# Nanobody variants against a glutaredoxin domain-containing protein

The binder covers a patch of a glutaredoxin domain-containing protein where a helix ends, turns through a loop and enters a strand, with the C-terminal helix alongside. The surface mixes charged side chains, hydrophobic ones and exposed backbone.

Target sequence: MEGVVGIKLFGHKDCHKTKIYQSYLKEKGIEFDFLDVHEDDAAADELRSLYTTGKLNFPTILVGTKKLRNPKFKDLDKWLEASIK

Starting nanobody (VHH): EVQLLESGGGEVQPGGSLRLSCAASGFTLRQYLMSWYRQAPGKQREWVSTINFLGSIRYAESVKGRFTISRDNAKNTLYLQMSSLRAEDTAVYYCAKTGLFGGSFSPDVSSVDYWGQGTLVTVKP

Structure prediction before any mutation:
């Protein structure tokens, strides 16, 4: 079904918070790209480019162009719902 | 405790219509990926349709244009409106809640956390 902005989750497979967000999104049926910043240099570079400091701030969820650093679930839900065209 | 209770199955002539309901308890249905599956005699259970948290809907190719998934959040109930029914639609229909251990994002039986008891739909030959 068209009308959902792209969703990316930057993190790493052994990070507890990353696992929680992966499960949360899967449970809701939300498609996303998982980008492991420890195993994929391109993913790490992309994440650094989202922050003026150039730091690997993970987990980060990108909802379209909206950058969410370690969001509360209520805030994540709000931006997911706003992403509907 | 999570429960899924299907109803609305029955016997119908080809070209007929039925509406299936799935009353959910123990969780807020709207918050999850919810699906309909069906199992014909002697066949594997197959995916029919899904609706996600955001209301994004998918259908199996075999039912597109004939079946409509929907939900009523106030009643915590999932629906499947079936029309233009064919003999090959005869099956037990199951309501399903996708779980955390369901593997990939794609809708398959391994991703289902809870099943309903099923409701039988029979389309006469």
């Amino acid at each position: 079904m068209e009308g959902v902005v792209g969703i990316k989750l930057f993190g790493h497979k052994d990070c507890h918070k990353t696992k929680i967000y992966q499960s949360y999104l899967k449970e809701k049926g939300i498609e996303f790209d998982f980008l492991d910043v420890h195993e994929d240099d391109a993913a790490a570079d992309e994440l650094r480019s989202l922050y003026t400091t150039g730091k690997l701030n993970f987990p980060t969820i990108l909802v379209g162009t909206k950058k969410l650093r370690n969001p509360k679930f209520k805030d994540l839900d709000k931006w997911l719902e706003a992403s509907i065209k | 405790e999570v429960q899924l209770l299907e109803s609305g199955g029955g016997e119908v002539q080809p070209g007929g219509s039925l509406r299936l309901s799935c009353a959910a308890s123990g969780f807020t249905l709207r918050q999850y990926l919810m699906s309909w599956y069906r199992q014909a005699p002697g066949k594997q259970r197959e995916w029919v349709s899904t609706i996600n948290f955001l209301g994004s809907i998918r259908y199996a190719e075999s039912v597109k244009g004939r079946f409509t998934i929907s939900r009523d959040n106030a009643k915590n109930t999932l629906y499947l409106q079936m029309s233009s029914l064919r003999a090959e639609d005869t099956a037990v229909y199951y309501c399903a809640k996708t779980g955390l251990f369901g593997g990939s994002f794609s809708p398959d039986v391994s991703s289902v956390d809870y099943w309903g008891q099923g409701t039988l739909v029979t389309v006469k030959p």

Residues are numbered sequentially along each chain, without an antibody numbering scheme. None of these binders has been made or assayed, so every structure and binding effect is a prediction. Each round mutates the baseline, meaning the best design so far, and is compared with it.

## Round 1: p.Phe53Glu and p.Ile57Met

With p.Phe53Glu and p.Ile57Met in CDR2, the nanobody is far less likely to bind, by the model. Binder Phe53 shares a backbone hydrogen bond with target Lys28 and rests against Lys28, Asp77, Leu80 and Glu81, while binder Ile57 has no consistent contact. The variant cannot be placed reliably. A carboxylate probably suits this partly acidic site poorly, though the two mutations are not separated.

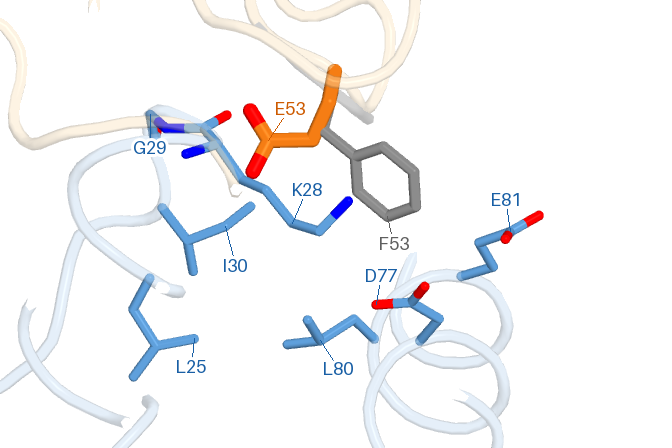
Binder p.Phe53Glu, laid onto the baseline pose, with the old side chain gray, the new one orange and target residues including Lys28, Asp77 and Glu81 blue. The close-ups each come from a single predicted structure, whose polar contacts are dashed; the text goes by what most predictions agree on, which may be fewer bonds.

## Round 2: p.Phe53Leu, p.Ser56Thr and p.Arg58Lys

The predicted effect of p.Phe53Leu, p.Ser56Thr and p.Arg58Lys, all in CDR2, is strongly negative. No dependable pose emerges. Leucine offers less packing surface than the Phe53 ring, and lysine may not reproduce the salt bridge from binder Arg58 to target Glu31. Binder Ser56 has no stable contact to lose, but the blame cannot be assigned.

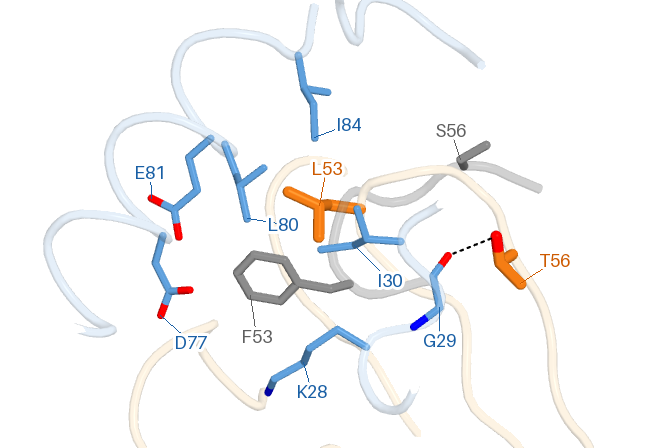
Binder p.Phe53Leu and p.Ser56Thr, with target residues including Lys28, Ile30 and Leu80.

## Round 3: p.Leu33Gly

In CDR1, p.Leu33Gly is expected to reduce affinity sharply. Binder Leu33 pairs its backbone with that of target Glu27 and lies against target Gly29. The variant's placement is uncertain. Glycine could still form the hydrogen bond, so lost side-chain packing and a looser backbone are the likelier causes.

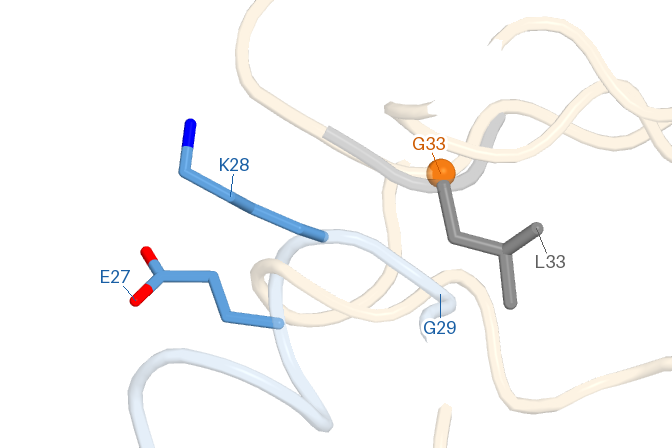
Binder p.Leu33Gly, laid onto the baseline pose beside target Glu27, Lys28 and Gly29.

## Round 4: p.Tyr32Asn

The CDR1 variant p.Tyr32Asn is expected to be a much weaker binder. Binder Tyr32 leans on target Glu27, and without it the model finds no convincing arrangement. A short, polar asparagine probably cannot replace the broad face of the ring. The starting design remains the baseline.

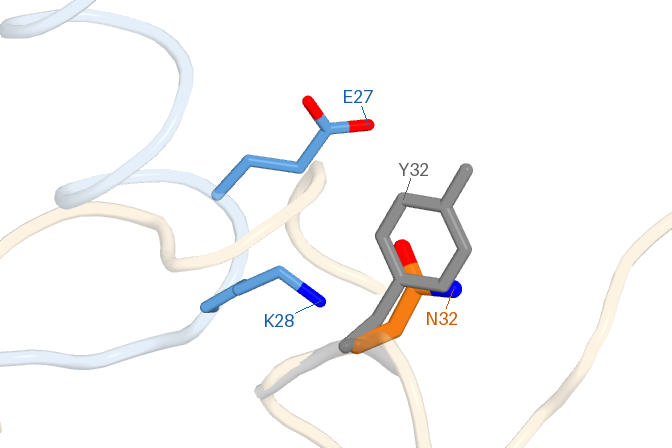
Binder p.Tyr32Asn, superposed on the baseline pose near target Glu27 and Lys28.

## Round 5: p.Ser56Thr, p.Ile57Phe and p.Gly103Arg

Together, p.Ser56Thr and p.Ile57Phe in CDR2 and p.Gly103Arg in CDR3 are expected to enhance affinity. Binder Gly103 only grazes target Lys26, whereas Arg103 forms a salt bridge with target Asp33. Neither CDR2 position engages the target steadily before or after, and binder Arg58 loses its bridge to target Glu31. The new charge pair is a plausible cause, although it is not isolated. All three mutations enter the baseline.

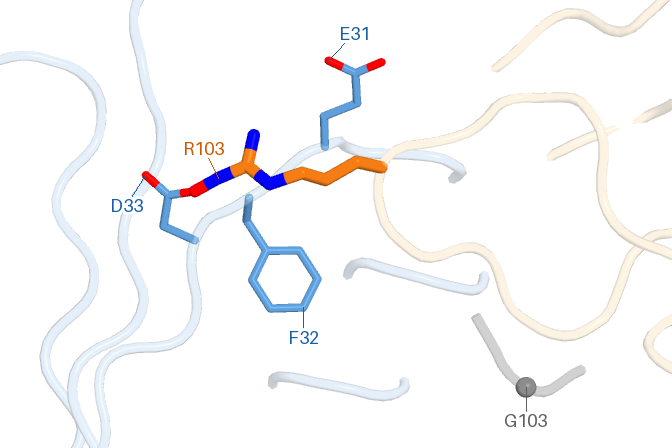
Binder p.Gly103Arg, with the old binder laid onto the new pose beside target Glu31, Phe32 and Asp33.

## Round 6: p.Phe101Gln

The CDR3 mutation p.Phe101Gln is expected to help and is carried forward. Binder Phe101 scarcely reaches target Lys26, and Gln101 holds no lasting contact, but the neighbors change. Binder Leu100 gains a backbone hydrogen bond with target Lys26 and packing against Glu31. Binder Arg103 trades its salt bridge with target Asp33 for packing against Phe34. The benefit seems indirect, perhaps because glutamine lets the loop settle differently.

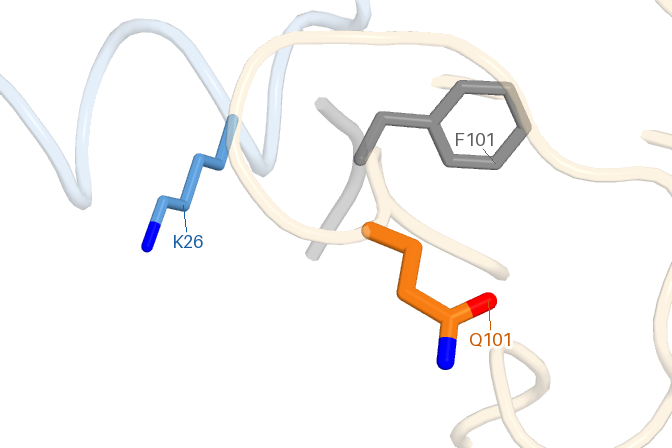
Binder p.Phe101Gln, with target Lys26.

## Round 7: p.Tyr32Phe and p.Phe105Ile

Combining p.Tyr32Phe in CDR1 with p.Phe105Ile in CDR3 is expected to hurt. Binder Phe32 keeps the contact with target Glu27. Binder Ile105 sits against target Gly29 and Glu31 but lacks the hydrogen bond that the Phe105 backbone makes to Glu31. Binder Leu100 also loses packing with target Glu31, as does binder Arg103 with target Phe32 and Asp33. This suggests a displaced CDR3, though the missing tyrosine hydroxyl may matter too.

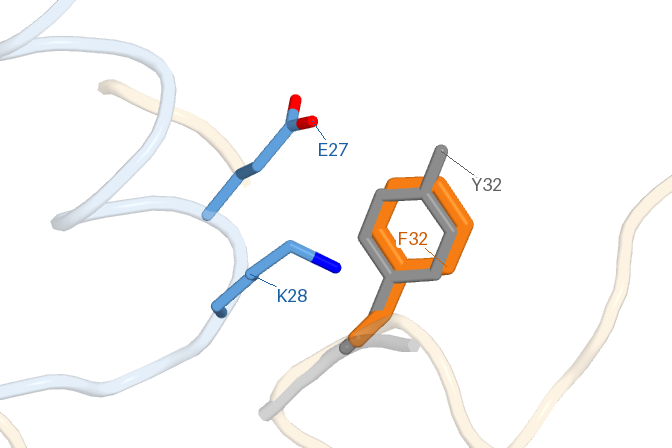
Binder p.Tyr32Phe, with target Glu27 and Lys28.

## Round 8: p.Asn52Gln and p.Phe53Tyr

By the model, p.Asn52Gln and p.Phe53Tyr in CDR2 make binding far less likely. Binder Asn52 touches target Gly29 and hydrogen-bonds to its backbone, while binder Phe53 now nestles among target Lys28, Ile30, Asp77 and Glu81. The variant has no trustworthy pose. Both replacements lengthen a side chain, and either could overfill a close fit.

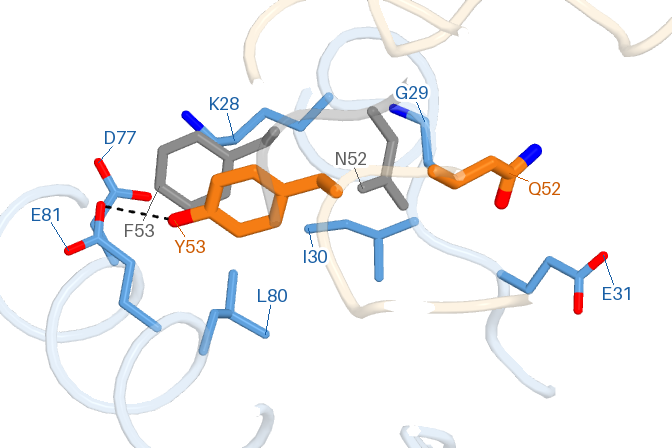
Binder p.Asn52Gln and p.Phe53Tyr, with target residues including Lys28, Gly29, Asp77 and Glu81.

## Round 9: p.Gly99Val and p.Ser104Arg

For p.Gly99Val and p.Ser104Arg in CDR3, the predicted effect is positive. Both original residues make only glancing contact. Binder Val99 now packs against target Glu27, while binder Arg104 lies along target Glu31, hydrogen-bonds to the Phe32 backbone and forms a salt bridge with Asp33. Binder Phe53 loses contact with target Ile30. Added packing and a positive charge facing acidic residues may both contribute, and the pair joins the baseline.

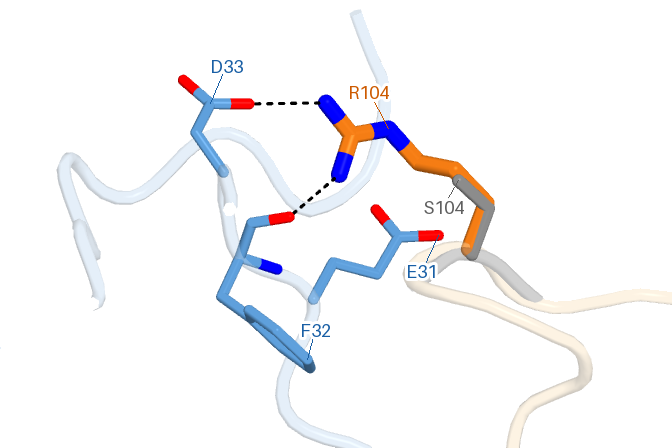
Binder p.Ser104Arg, with target Glu31, Phe32 and Asp33.

## Round 10: p.Phe57Ile and p.Arg103Gly

With p.Phe57Ile in CDR2 and p.Arg103Gly in CDR3, both restoring starting residues, the design is expected to be a stronger binder and becomes the baseline. Binder Gly103 keeps the backbone hydrogen bond with target Phe32 but gives up the arginine's packing against Phe32, Asp33 and Phe34. Binder position 57 still has no steady partner. Binder Phe53 regains target Ile30, and binder Asp113 comes near the like-charged target Glu27. These contacts do not clearly explain the gain, though Arg103 may be dispensable once Arg104 is present.

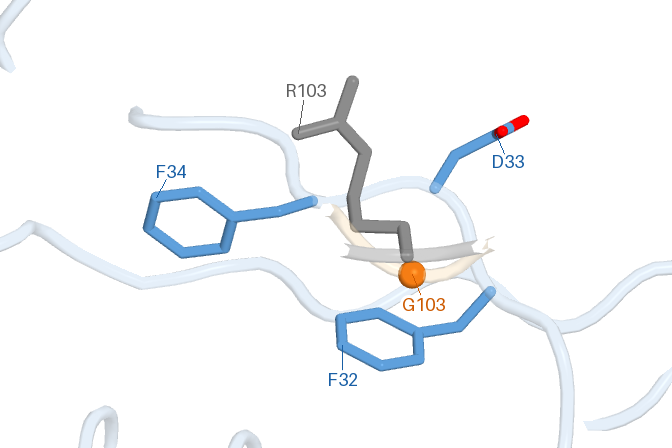
Binder p.Arg103Gly, with target Phe32, Asp33 and Phe34.

## Round 11: p.Ile57Thr

Predicted binding is essentially unchanged by p.Ile57Thr in CDR2. Neither side chain contacts the target consistently, which probably explains why adding polarity here matters so little. The baseline keeps Ile57.

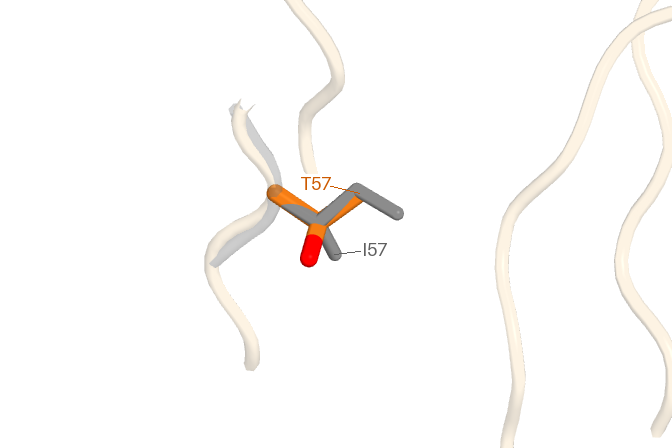
Binder p.Ile57Thr, with no target residue close enough to draw.

## Round 12: p.Phe53Leu and p.Phe105Tyr

Pairing p.Phe53Leu in CDR2 with p.Phe105Tyr in CDR3 is expected to reduce affinity greatly. Binder Leu53 retains the backbone bond and packing with target Lys28 but no longer reaches Ile30, Asp77 or Glu81. Binder Tyr105 keeps its backbone bond to target Glu31, packs against it and adds a hydrogen bond to the Gly29 backbone. Binder Val99 loses contact with target Lys26. The smaller side chain at 53 is the likelier culprit, consistent with round 2, although neither round isolates it.

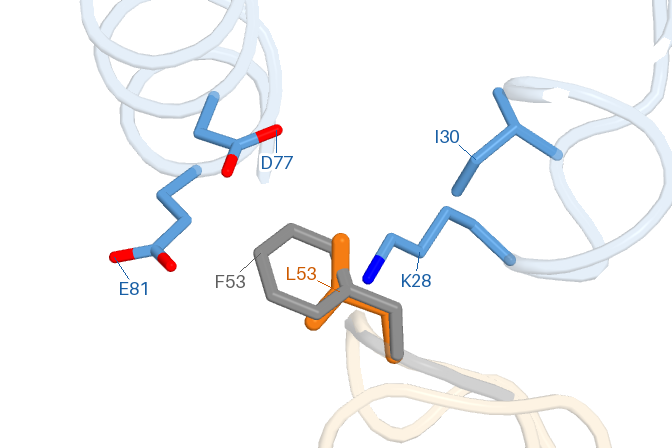
Binder p.Phe53Leu, with target Lys28, Ile30, Asp77 and Glu81.

## Round 13: p.Leu33Phe and p.Ile57Asp

A nanobody carrying p.Leu33Phe in CDR1 and p.Ile57Asp in CDR2 is much less likely to bind, by the model. No reliable complex is found. Binder Leu33 sits close against target Glu27 and Gly29, where a bulky ring could pry the paired backbones apart. Binder position 57 lacks steady contacts and tolerates threonine, but a charge there may have its own cost.

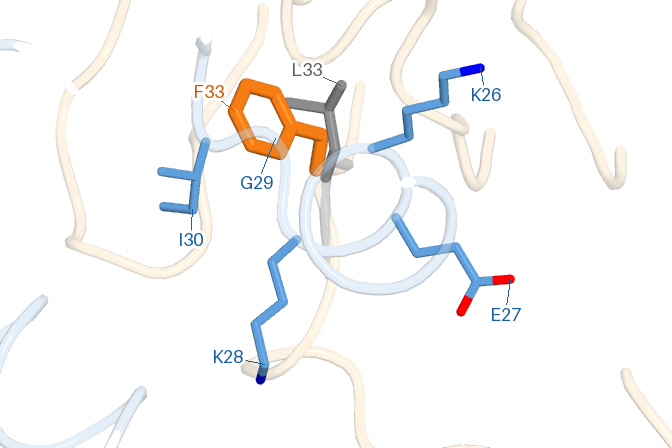
Binder p.Leu33Phe, laid onto the baseline pose beside target Lys26 through Ile30.

## Round 14: p.Leu100Ala and p.Phe105Thr

The CDR3 mutations p.Leu100Ala and p.Phe105Thr are expected to hurt badly. Binder Ala100 preserves the backbone bond with target Lys26 but loses the leucine's packing across Lys26, Gly29, Ile30 and Glu31. Binder Thr105 merely brushes target Glu31, without the earlier hydrogen bond. Binder Val99 also leaves target Glu27, and binder Arg104 loses its bond to the target Phe32 backbone. One or both large side chains probably brace the loop.

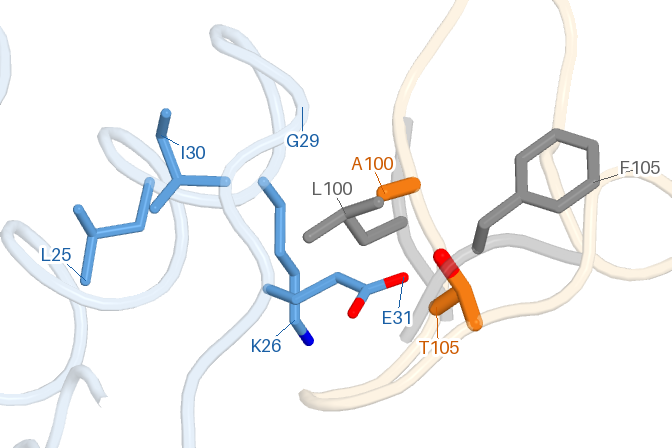
Binder p.Leu100Ala and p.Phe105Thr, with target residues including Lys26, Gly29, Ile30 and Glu31.

## Round 15: p.Leu54Phe

A much weaker binder is expected from p.Leu54Phe in CDR2. Binder Leu54 fits among target Ile30, Leu80, Glu81 and Ile84. Phenylalanine keeps the hydrophobic partners but loses Glu81, and neighboring binder Phe53 loses target Asp77. Shape therefore seems to matter here, with the larger ring perhaps shifting the loop along the helix.

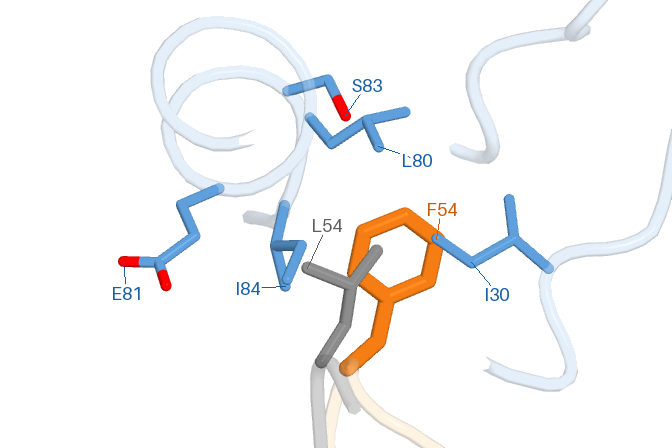
Binder p.Leu54Phe, with target residues including Ile30, Leu80, Glu81 and Ile84.

## Round 16: p.Asn52Asp

The predicted effect of p.Asn52Asp in CDR2 is large and negative. Binder Asp52 still touches target Gly29, but the hydrogen bond to its backbone disappears. Aspartate matches asparagine in size yet lacks the amide donor, so the lost bond and a charge at the interface are the likely causes.

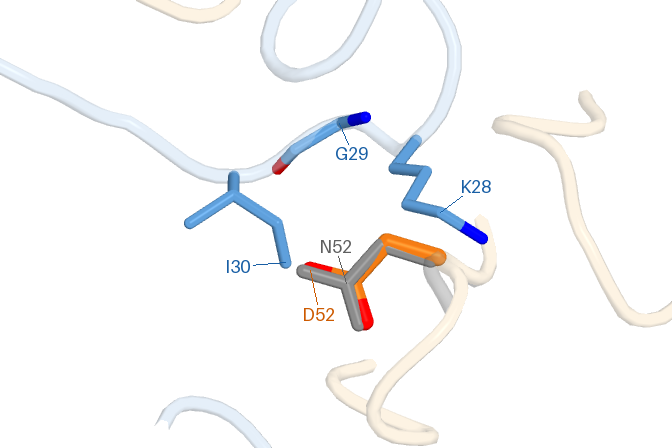
Binder p.Asn52Asp, with target Lys28, Gly29 and Ile30.

## The best design and what the target favors

The round 10 design ranks highest and is expected to be a much stronger binder than the start. It differs by p.Ser56Thr, p.Gly99Val, p.Phe101Gln and p.Ser104Arg.

Final sequence: EVQLLESGGGEVQPGGSLRLSCAASGFTLRQYLMSWYRQAPGKQREWVSTINFLGTIRYAESVKGRFTISRDNAKNTLYLQMSSLRAEDTAVYYCAKTVLQGGRFSPDVSSVDYWGQGTLVTVKP

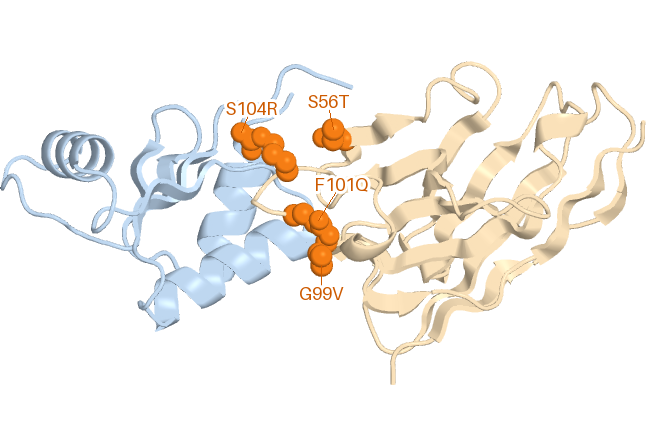
The whole final complex, with the target pale blue, the binder pale orange and side chains that differ from the start as orange spheres.

The predictions favor a binder that hydrogen-bonds along the target's exposed backbone. Binder Leu100, Leu33, Phe53 and Gly103 pair their backbones with target Lys26, Glu27, Lys28 and Phe32, respectively.

In CDR1, they favor an aromatic ring at 32 and leucine at 33. In CDR2, they favor a short amide at 52, with phenylalanine at 53 and leucine at 54 against the target's C-terminal helix. In CDR3, the preferred combination has hydrophobic Val99, Leu100 and Phe105, polar Gln101 and small Gly103. Binder Arg58 and Arg104 complement target Glu31 and Asp33. Several of these preferences rest on grouped mutations.

The clearest things to avoid, from single mutations in the binder, are asparagine at 32, glycine at 33, aspartate at 52 and phenylalanine at 54. Every variant that replaces Phe53 or Phe105 is also predicted to bind less well, always alongside other changes, so the predictions favor keeping both rings.